# Fitting a minibinder to the helical surface of PqqD

The binding site on coenzyme PQQ synthesis protein D (PqqD), from Pseudomonadota, mixes hydrophobic side chains with acidic ones. Burying hydrocarbon is generally favorable, but taking water away from a carboxylate is costly unless a polar partner replaces it. A binder has to manage both on one small surface.

Target sequence: MNAEAPRTRTMVVPASKPGLPTHIKLRHDAGRGRWHVLAPERVFEPDPIAVEILKRCDGATSVEEIATALAKEYNAPLQEILADTISMLQELSDKGVVKA

The starting design is a helical minibinder of 88 residues: SRRRRERFREYRRAYAEIVRIYERLGLPLDEELVREIAAAFGRIPEEGRTRRGRLSLYKDNAKLLARIRSPEAREEIRRLFERAMAAA

Structure prediction before any mutation:
């Protein structure tokens, strides 16, 4: 990122349809009940809420649709869940874990 | 520590309020479930400061509330949780 051509961060918005880049794989270790993210240089264990969001990143479901489903499932205010979901997806996108 | 005291204070407040809901509705108290729910309220002062923490709190609370058999108690406790999240 550089200031001359301000790195135009891919902004996560309600209409975005996040997916996993081809070099990122989400894997479930059923034996231990844990989830892993496989990346070229490392493997790491995402936290449980990140897993719930990543499982829904299929490249075809909008952020608004994801948040609507989570808000219903969590019995929580949609507008707050949407803001939280956008924030987490923006972080994941900035790290290269999702493509929006 | 200050964070430990905040967690304990919020826990005790939530526990007392939930007990009053059960008493008002004439429901037998499920002490273990109520302690688990109150513990989730205790997480709010620290975890409620970040969007990730708030999302986790909503997720975990919904799982606990689904175990309440009374729809009336469930809704009252859900509203209590929403108010606590809004105040944080």
């Amino acid at each position: 990122m550089n200031a001359e051509a301000p790195r135009t961060r891919t902004m996560v918005v309600p209409a975005s349809k996040p997916g996993l880049p081809t070099h990122i794989k989400l894997r479930h270790d059923a034996g231990r009940g844990r989830w892993h993210v496989l990346a070229p240089e490392r493997v790491f264990e995402p936290d449980p809420i990140a897993v719930e969001i990543l499982k829904r990143c299929d490249g075809a479901t909008s952020v608004e649709e994801i948040a609507t489903a989570l808000a219903k499932e969590y019995n929580a205010p949609l507008q707050e869940i949407l803001a939280d979901t956008i924030s987490m997806l923006q972080e994941l996108s900035d790290k290269g874990v999702v493509k929006a | 520590s200050r964070r430990r005291r905040e967690r304990f204070r919020e826990y005790r407040r939530a526990y007392a309020e939930i007990v009053r809901i059960y008493e008002r509705l004439g429901l037998p108290l499920d002490e273990e479930l109520v302690r688990e729910i109150a513990a989730a309220f205790g997480r709010i002062p620290e975890e409620g400061r970040t969007r990730r923490g708030r999302l986790s709190l909503y997720k975990d609370n919904a799982k606990l509330l689904a175990r309440i058999r009374s729809p009336e108690a469930r809704e009252e406790i859900r509203r209590l949780f929403e108010r606590a999240m809004a105040a944080a």

All structures and outcomes here come from computation, so they describe the predicted quality of an interface and have not been tested by experiment. Each candidate makes one change to the best design so far and is compared with it.

## The contact helix and the scaffold behind it

What does p.Arg52Glu do to the starting design? Binder Arg52, on helix 3, rests against target Asp47 and Met88 and forms a salt bridge with Asp47.

Predicted affinity is far lower, and the change is dropped. The candidate has no reliably modelled binding position, probably because an attraction to target Asp47 has become a repulsion between carboxylates.

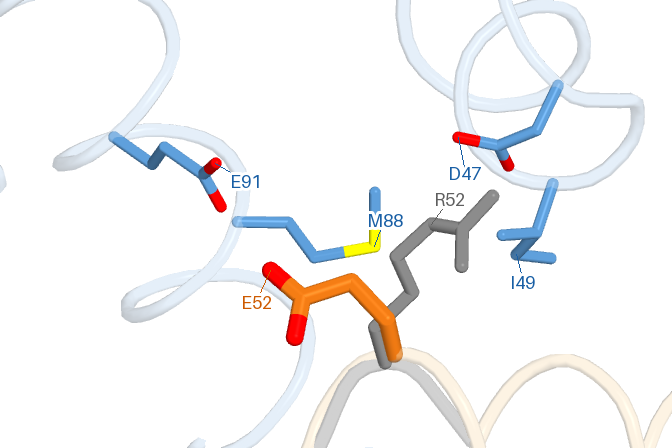
The p.Arg52Glu change, overlaid on the earlier pose, with the old side chain in gray, the new one in orange and target Asp47, Ile49, Met88 and Glu91 in blue. Only one of the repeated predictions is pictured each time, with dashes for its possible hydrogen bonds; the text counts only contacts that most of the models share.

How does p.Phe8Glu fare? Binder Phe8 lies on helix 1 and makes no lasting contact with the target.

This candidate outperforms the start in silico and becomes the best design so far. Glu8 makes no lasting contact either, so the interface does not explain the gain. A polar residue may simply suit this part of the binder's fold.

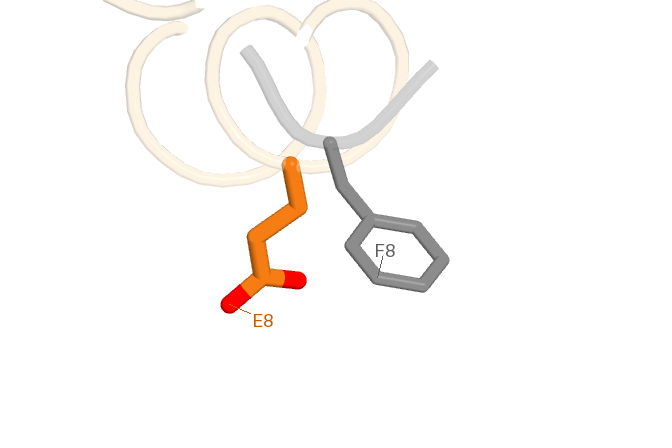
The p.Phe8Glu change, with no target residue near enough to draw.

## Helix 3 beside target Tyr74

What follows from p.Lys59Ile? In the design carrying Glu8, binder Lys59 lies against target Pro48, Ile49 and Tyr74.

The change is computed to be strongly unfavorable and is not kept. Ile59 still touches target Ile49 and Tyr74 but leaves Pro48. Binder Tyr58 loses its contact with target Tyr74, although binder Arg51 gains a hydrogen bond to target Ser87. Lysine may fit better because its flexible chain can pack while holding a positive charge near target Glu52.

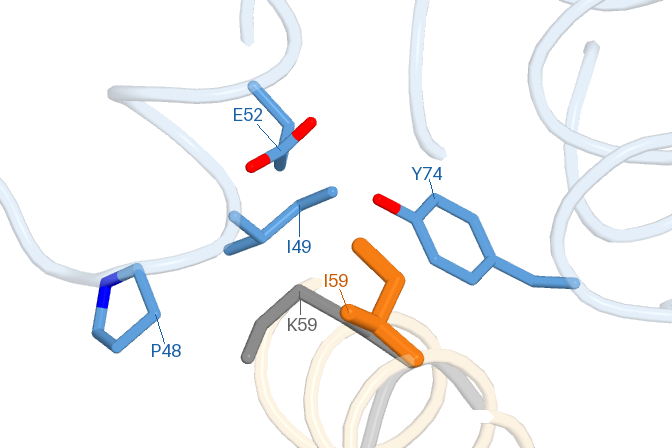
The p.Lys59Ile change beside target Pro48, Ile49, Glu52 and Tyr74.

And p.Lys59Val, which puts a smaller branched residue where lysine meets target Pro48, Ile49 and Tyr74?

It underperforms badly in silico, so lysine stays. No dependable complex emerges. Like isoleucine, valine lacks lysine's reach and charge, and its branching next to the backbone may also destabilize the helix.

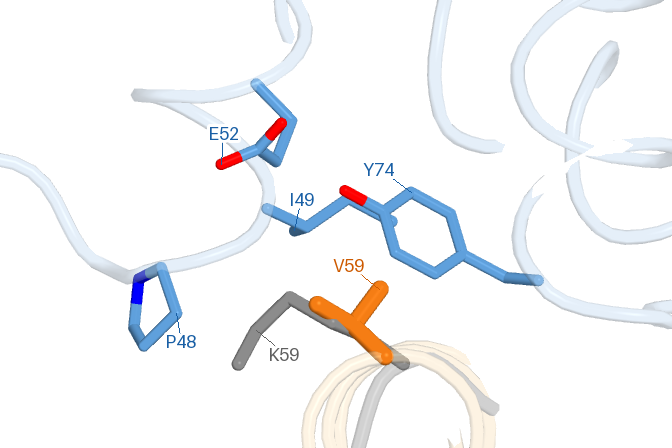
The p.Lys59Val change beside target Pro48, Ile49, Glu52 and Tyr74.

What is the effect of p.Tyr58Leu? Binder Tyr58 nestles among target Tyr74, Ala76, Pro77, Glu80 and Ile81, and hydrogen-bonds to Glu80.

By the score, the candidate is far inferior and is set aside. Its placement on the target is uncertain. Leucine is hydrophobic, but it probably cannot span the surface that the ring covers, and its side chain cannot form a hydrogen bond.

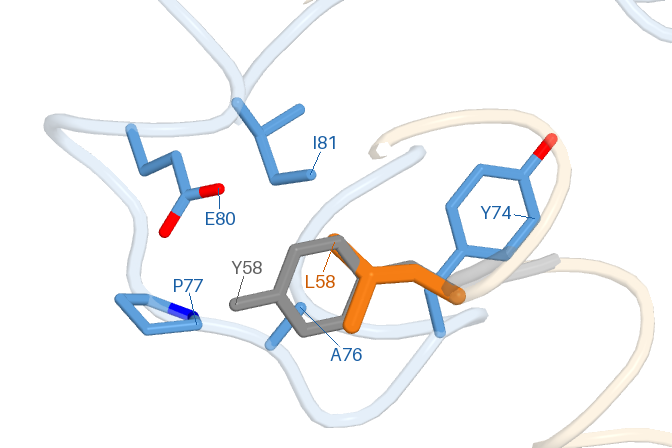
The p.Tyr58Leu change, overlaid on the earlier pose, with target Tyr74, Ala76, Pro77, Glu80 and Ile81.

## Helix 4 and the target's loop

How does the design respond to p.Glu82Val? Binder Glu82, on helix 4, touches target Pro77 in the starting model but has no persistent contact in the best design so far.

Predicted affinity is higher, and Val82 is carried forward with Glu8. The valine packs against target Pro77. Elsewhere, binder Arg51 moves its salt bridge from target Asp84 to Glu91 and picks up contact with Met88. A small nonpolar group plausibly suits the proline ring better than a carboxylate does, especially on an acidic surface.

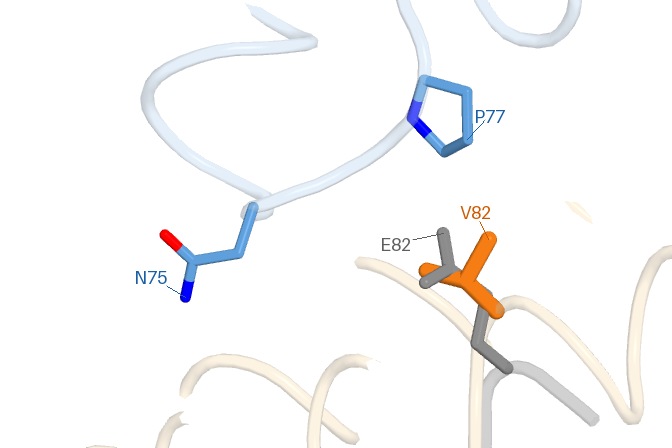
The p.Glu82Val change with target Asn75 and Pro77.

Does the charge reversal p.Glu75Arg matter? Binder Glu75 is also on helix 4 and has no regular partner on the target.

The score is essentially unchanged, so Glu75 remains. Arg75 finds no partner either. Binder Arg51 returns to its bridge with target Asp84, giving up Glu91 and Met88, while binder Arg52 meets target Met88 and binder Arg78 hydrogen-bonds to the backbone of target Asn75. These rearrangements appear to bring no net benefit.

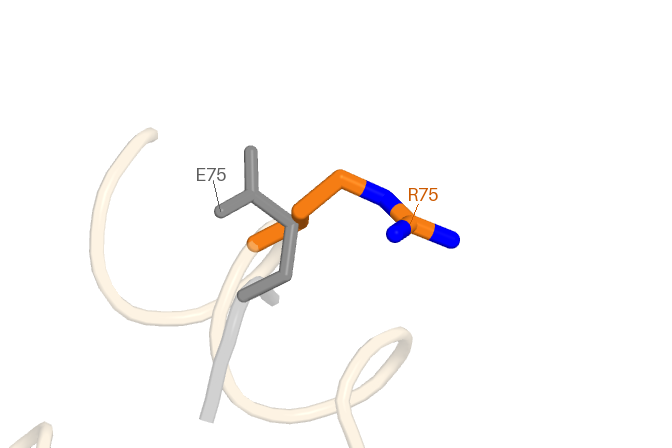
The p.Glu75Arg change, with no target residue within drawing range.

## Along the binding face of helix 3

With Val82 in place, what does p.Tyr58Leu do? Binder Tyr58 still contacts target Tyr74, Ala76, Pro77, Glu80 and Ile81, with its hydrogen bond to Glu80.

The candidate again underperforms by a wide margin in silico and is discarded. It settles into no trustworthy binding position, which suggests that valine's packing on target Pro77 cannot stand in for the tyrosine.

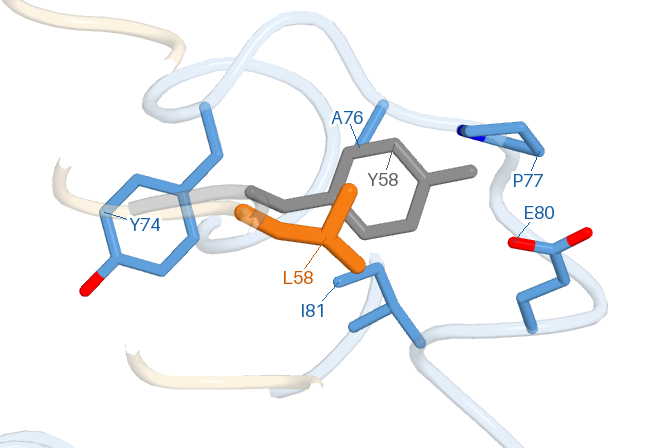
The p.Tyr58Leu change among target Tyr74, Ala76, Pro77, Glu80 and Ile81.

What happens when p.Lys59Phe introduces an aromatic ring? Binder Lys59 now lies along target Ile49, Glu52 and Tyr74.

Predicted affinity is much lower, and lysine is retained. The complex cannot be modelled with confidence. Phenylalanine is large and does not branch next to the backbone, so size or branching alone cannot explain the results here. The likelier common cause is the loss of a flexible, positive side chain near target Glu52.

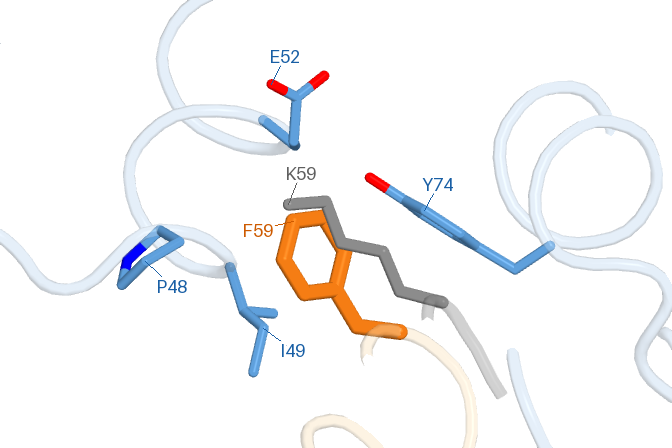
The p.Lys59Phe change beside target Pro48, Ile49, Glu52 and Tyr74.

How does p.Arg51Leu compare? Binder Arg51 leans on target Asp84, Ser87 and Met88 and forms a salt bridge with Glu91.

This change is computed to be highly unfavorable and is left behind. No well-defined binding mode is found. Leucine probably covers target Asp84 and Ser87 without giving either a polar partner.

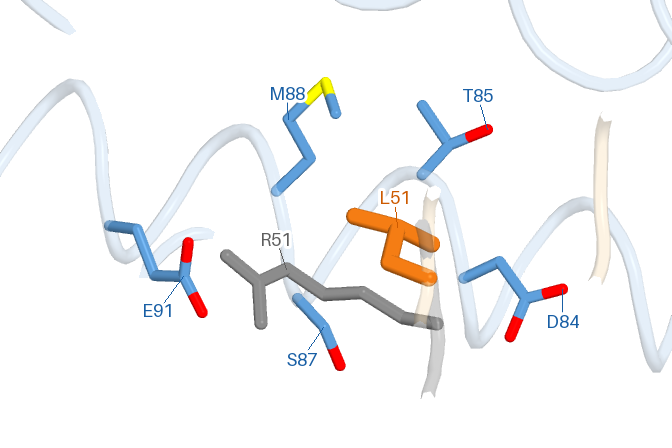
The p.Arg51Leu change with target Asp84, Thr85, Ser87, Met88 and Glu91.

## The flanking helices

What comes of p.Arg49Pro? Binder Arg49 sits on helix 2, shortly before the contact helix, and does not consistently touch the target.

The candidate is markedly inferior by the score, so Arg49 stays. Pro49 has no consistent contact either, yet packing shifts along helix 3. Binder Tyr58 loses target Tyr74 and Ile81, binder Leu55 gains target Tyr74, and target Met88 passes from binder Arg51 to Arg52. Proline restricts the backbone and lacks an amide hydrogen, so it may disturb how the contact helix is presented.

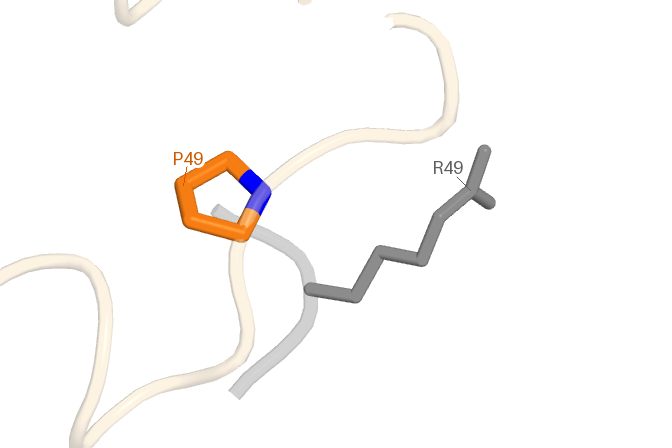
The p.Arg49Pro change, with no target residue close enough to show.

Where does p.Ala38Arg leave the design? Binder Ala38, earlier on helix 2, has no stable contact with the target.

Predicted affinity is about the same, and alanine is kept. Arg38 does not engage the target, though binder Arg52 gains contact with target Met88. Positive charge away from the interface seems to offer little, even against an acidic site.

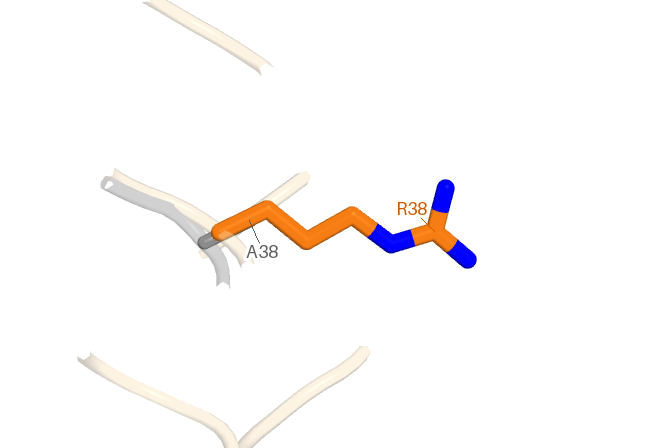
The p.Ala38Arg change, with no target residue near enough to appear.

What about p.Ala86His? Binder Ala86, near the end of helix 4, makes no sustained contact with the target.

The two designs are roughly level in silico, and the change is not adopted. His86 does form a hydrogen bond to target Glu80. That bond may only repay the cost of displacing water, particularly as Glu80 already has partners in binder Arg54 and Tyr58.

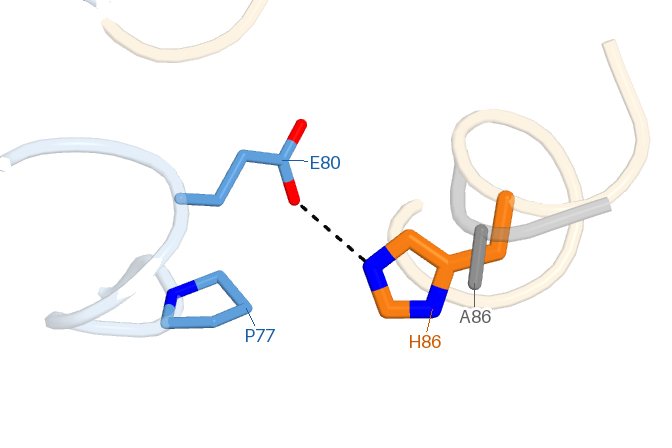
The p.Ala86His change with target Pro77 and Glu80.

## Helix 3 against the target's helices

What results from p.Leu55Ser? Binder Leu55 sits among target Ile49, Ile81, Asp84 and Met88.

Predicted affinity falls steeply, so leucine remains. The candidate has no convincing docked arrangement. Small, polar serine presumably leaves this largely hydrophobic patch unfilled.

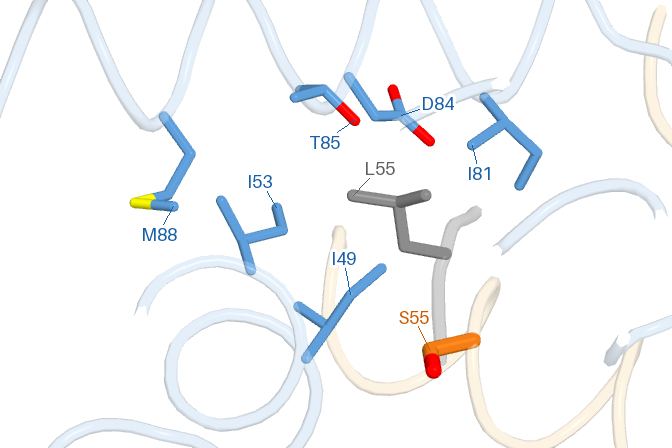
The p.Leu55Ser change among target Ile49, Ile53, Ile81, Asp84, Thr85 and Met88.

How does a polar replacement, p.Tyr58Gln, perform? The binder's tyrosine hydrogen-bonds to target Glu80 and packs against it and Tyr74, Ala76, Pro77 and Ile81.

It underperforms severely in silico, and Tyr58 is kept. The bound position is again uncertain. Glutamine offers hydrogen bonding and leucine offers hydrophobic bulk, but neither suffices, which points to a need for the broad ring, perhaps together with its hydroxyl.

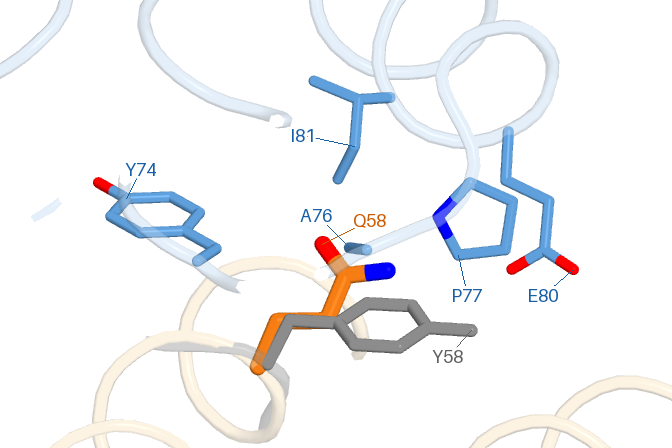
The p.Tyr58Gln change, overlaid on the earlier pose, with target Tyr74, Ala76, Pro77, Glu80 and Ile81.

What is the effect of p.Arg51His? Binder Arg51 contacts target Asp84, Ser87 and Met88 and pairs its charge with Glu91.

The candidate is far superior by the score and becomes the best design so far. His51 packs against target Asp84 and Ser87 and hydrogen-bonds to both, while the bridge to Glu91 is gone. Binder Arg52 now touches target Met88, and binder Arg54 packs against target Asp84. Taken with the leucine result, this suggests that the position rewards compact, well-placed hydrogen bonding more than a long charged chain or hydrophobic bulk.

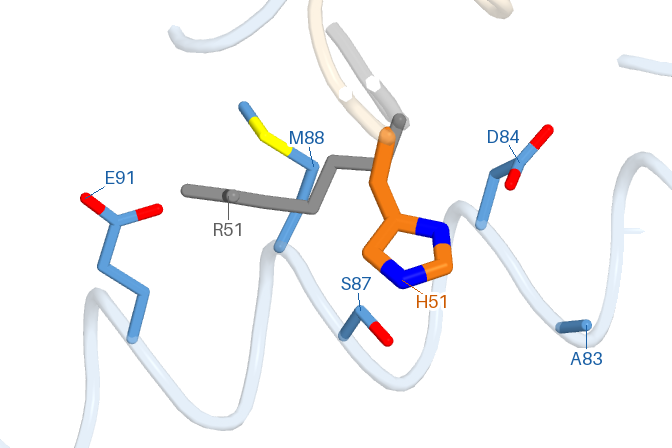
The p.Arg51His change with target Ala83, Asp84, Ser87, Met88 and Glu91.

## The interface as a whole

The best design overall carries p.Phe8Glu/p.Arg51His/p.Glu82Val, and its predicted affinity is far higher than that of the start. Its interface is modelled with confidence.

Its sequence: SRRRREREREYRRAYAEIVRIYERLGLPLDEELVREIAAAFGRIPEEGRTHRGRLSLYKDNAKLLARIRSPEAREEIRRLFVRAMAAA

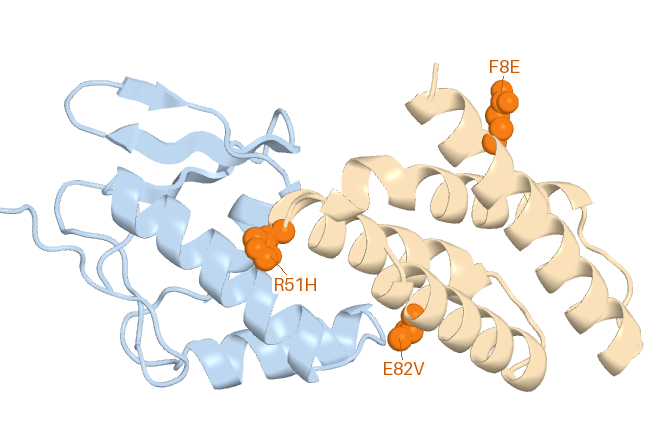
The whole final complex, with the target in pale blue, the binder in pale orange and side chains that differ from the start as orange spheres.

The predictions favor an interface carried by binder helix 3. At its center, they call for a hydrophobic side chain such as Leu55 against target Ile49 and Ile81, and for the aromatic Tyr58 across the target's loop with a hydrogen bond to Glu80.

Around that center, they favor polar residues matched to particular partners. Binder His51 bonds to target Asp84 and Ser87, and binder Arg52 pairs with target Asp47. The flexible binder Lys59 lies over target Ile49 and Tyr74, near Glu52. Binder Arg54 bridges target Glu80 and Asp84, though no candidate tests it. At the edge, a small nonpolar residue at binder position 82 suits target Pro77, and away from the interface binder Glu8 is preferred to phenylalanine for reasons the contacts do not reveal.

In the binder, the predictions argue against an acid at 52, leucine at 51, a small polar residue at 55, loss of the ring at 58, hydrophobic replacements at 59 and proline just before the contact helix. Extra positive charge outside the site, or an added hydrogen bond at its rim, makes little computed difference.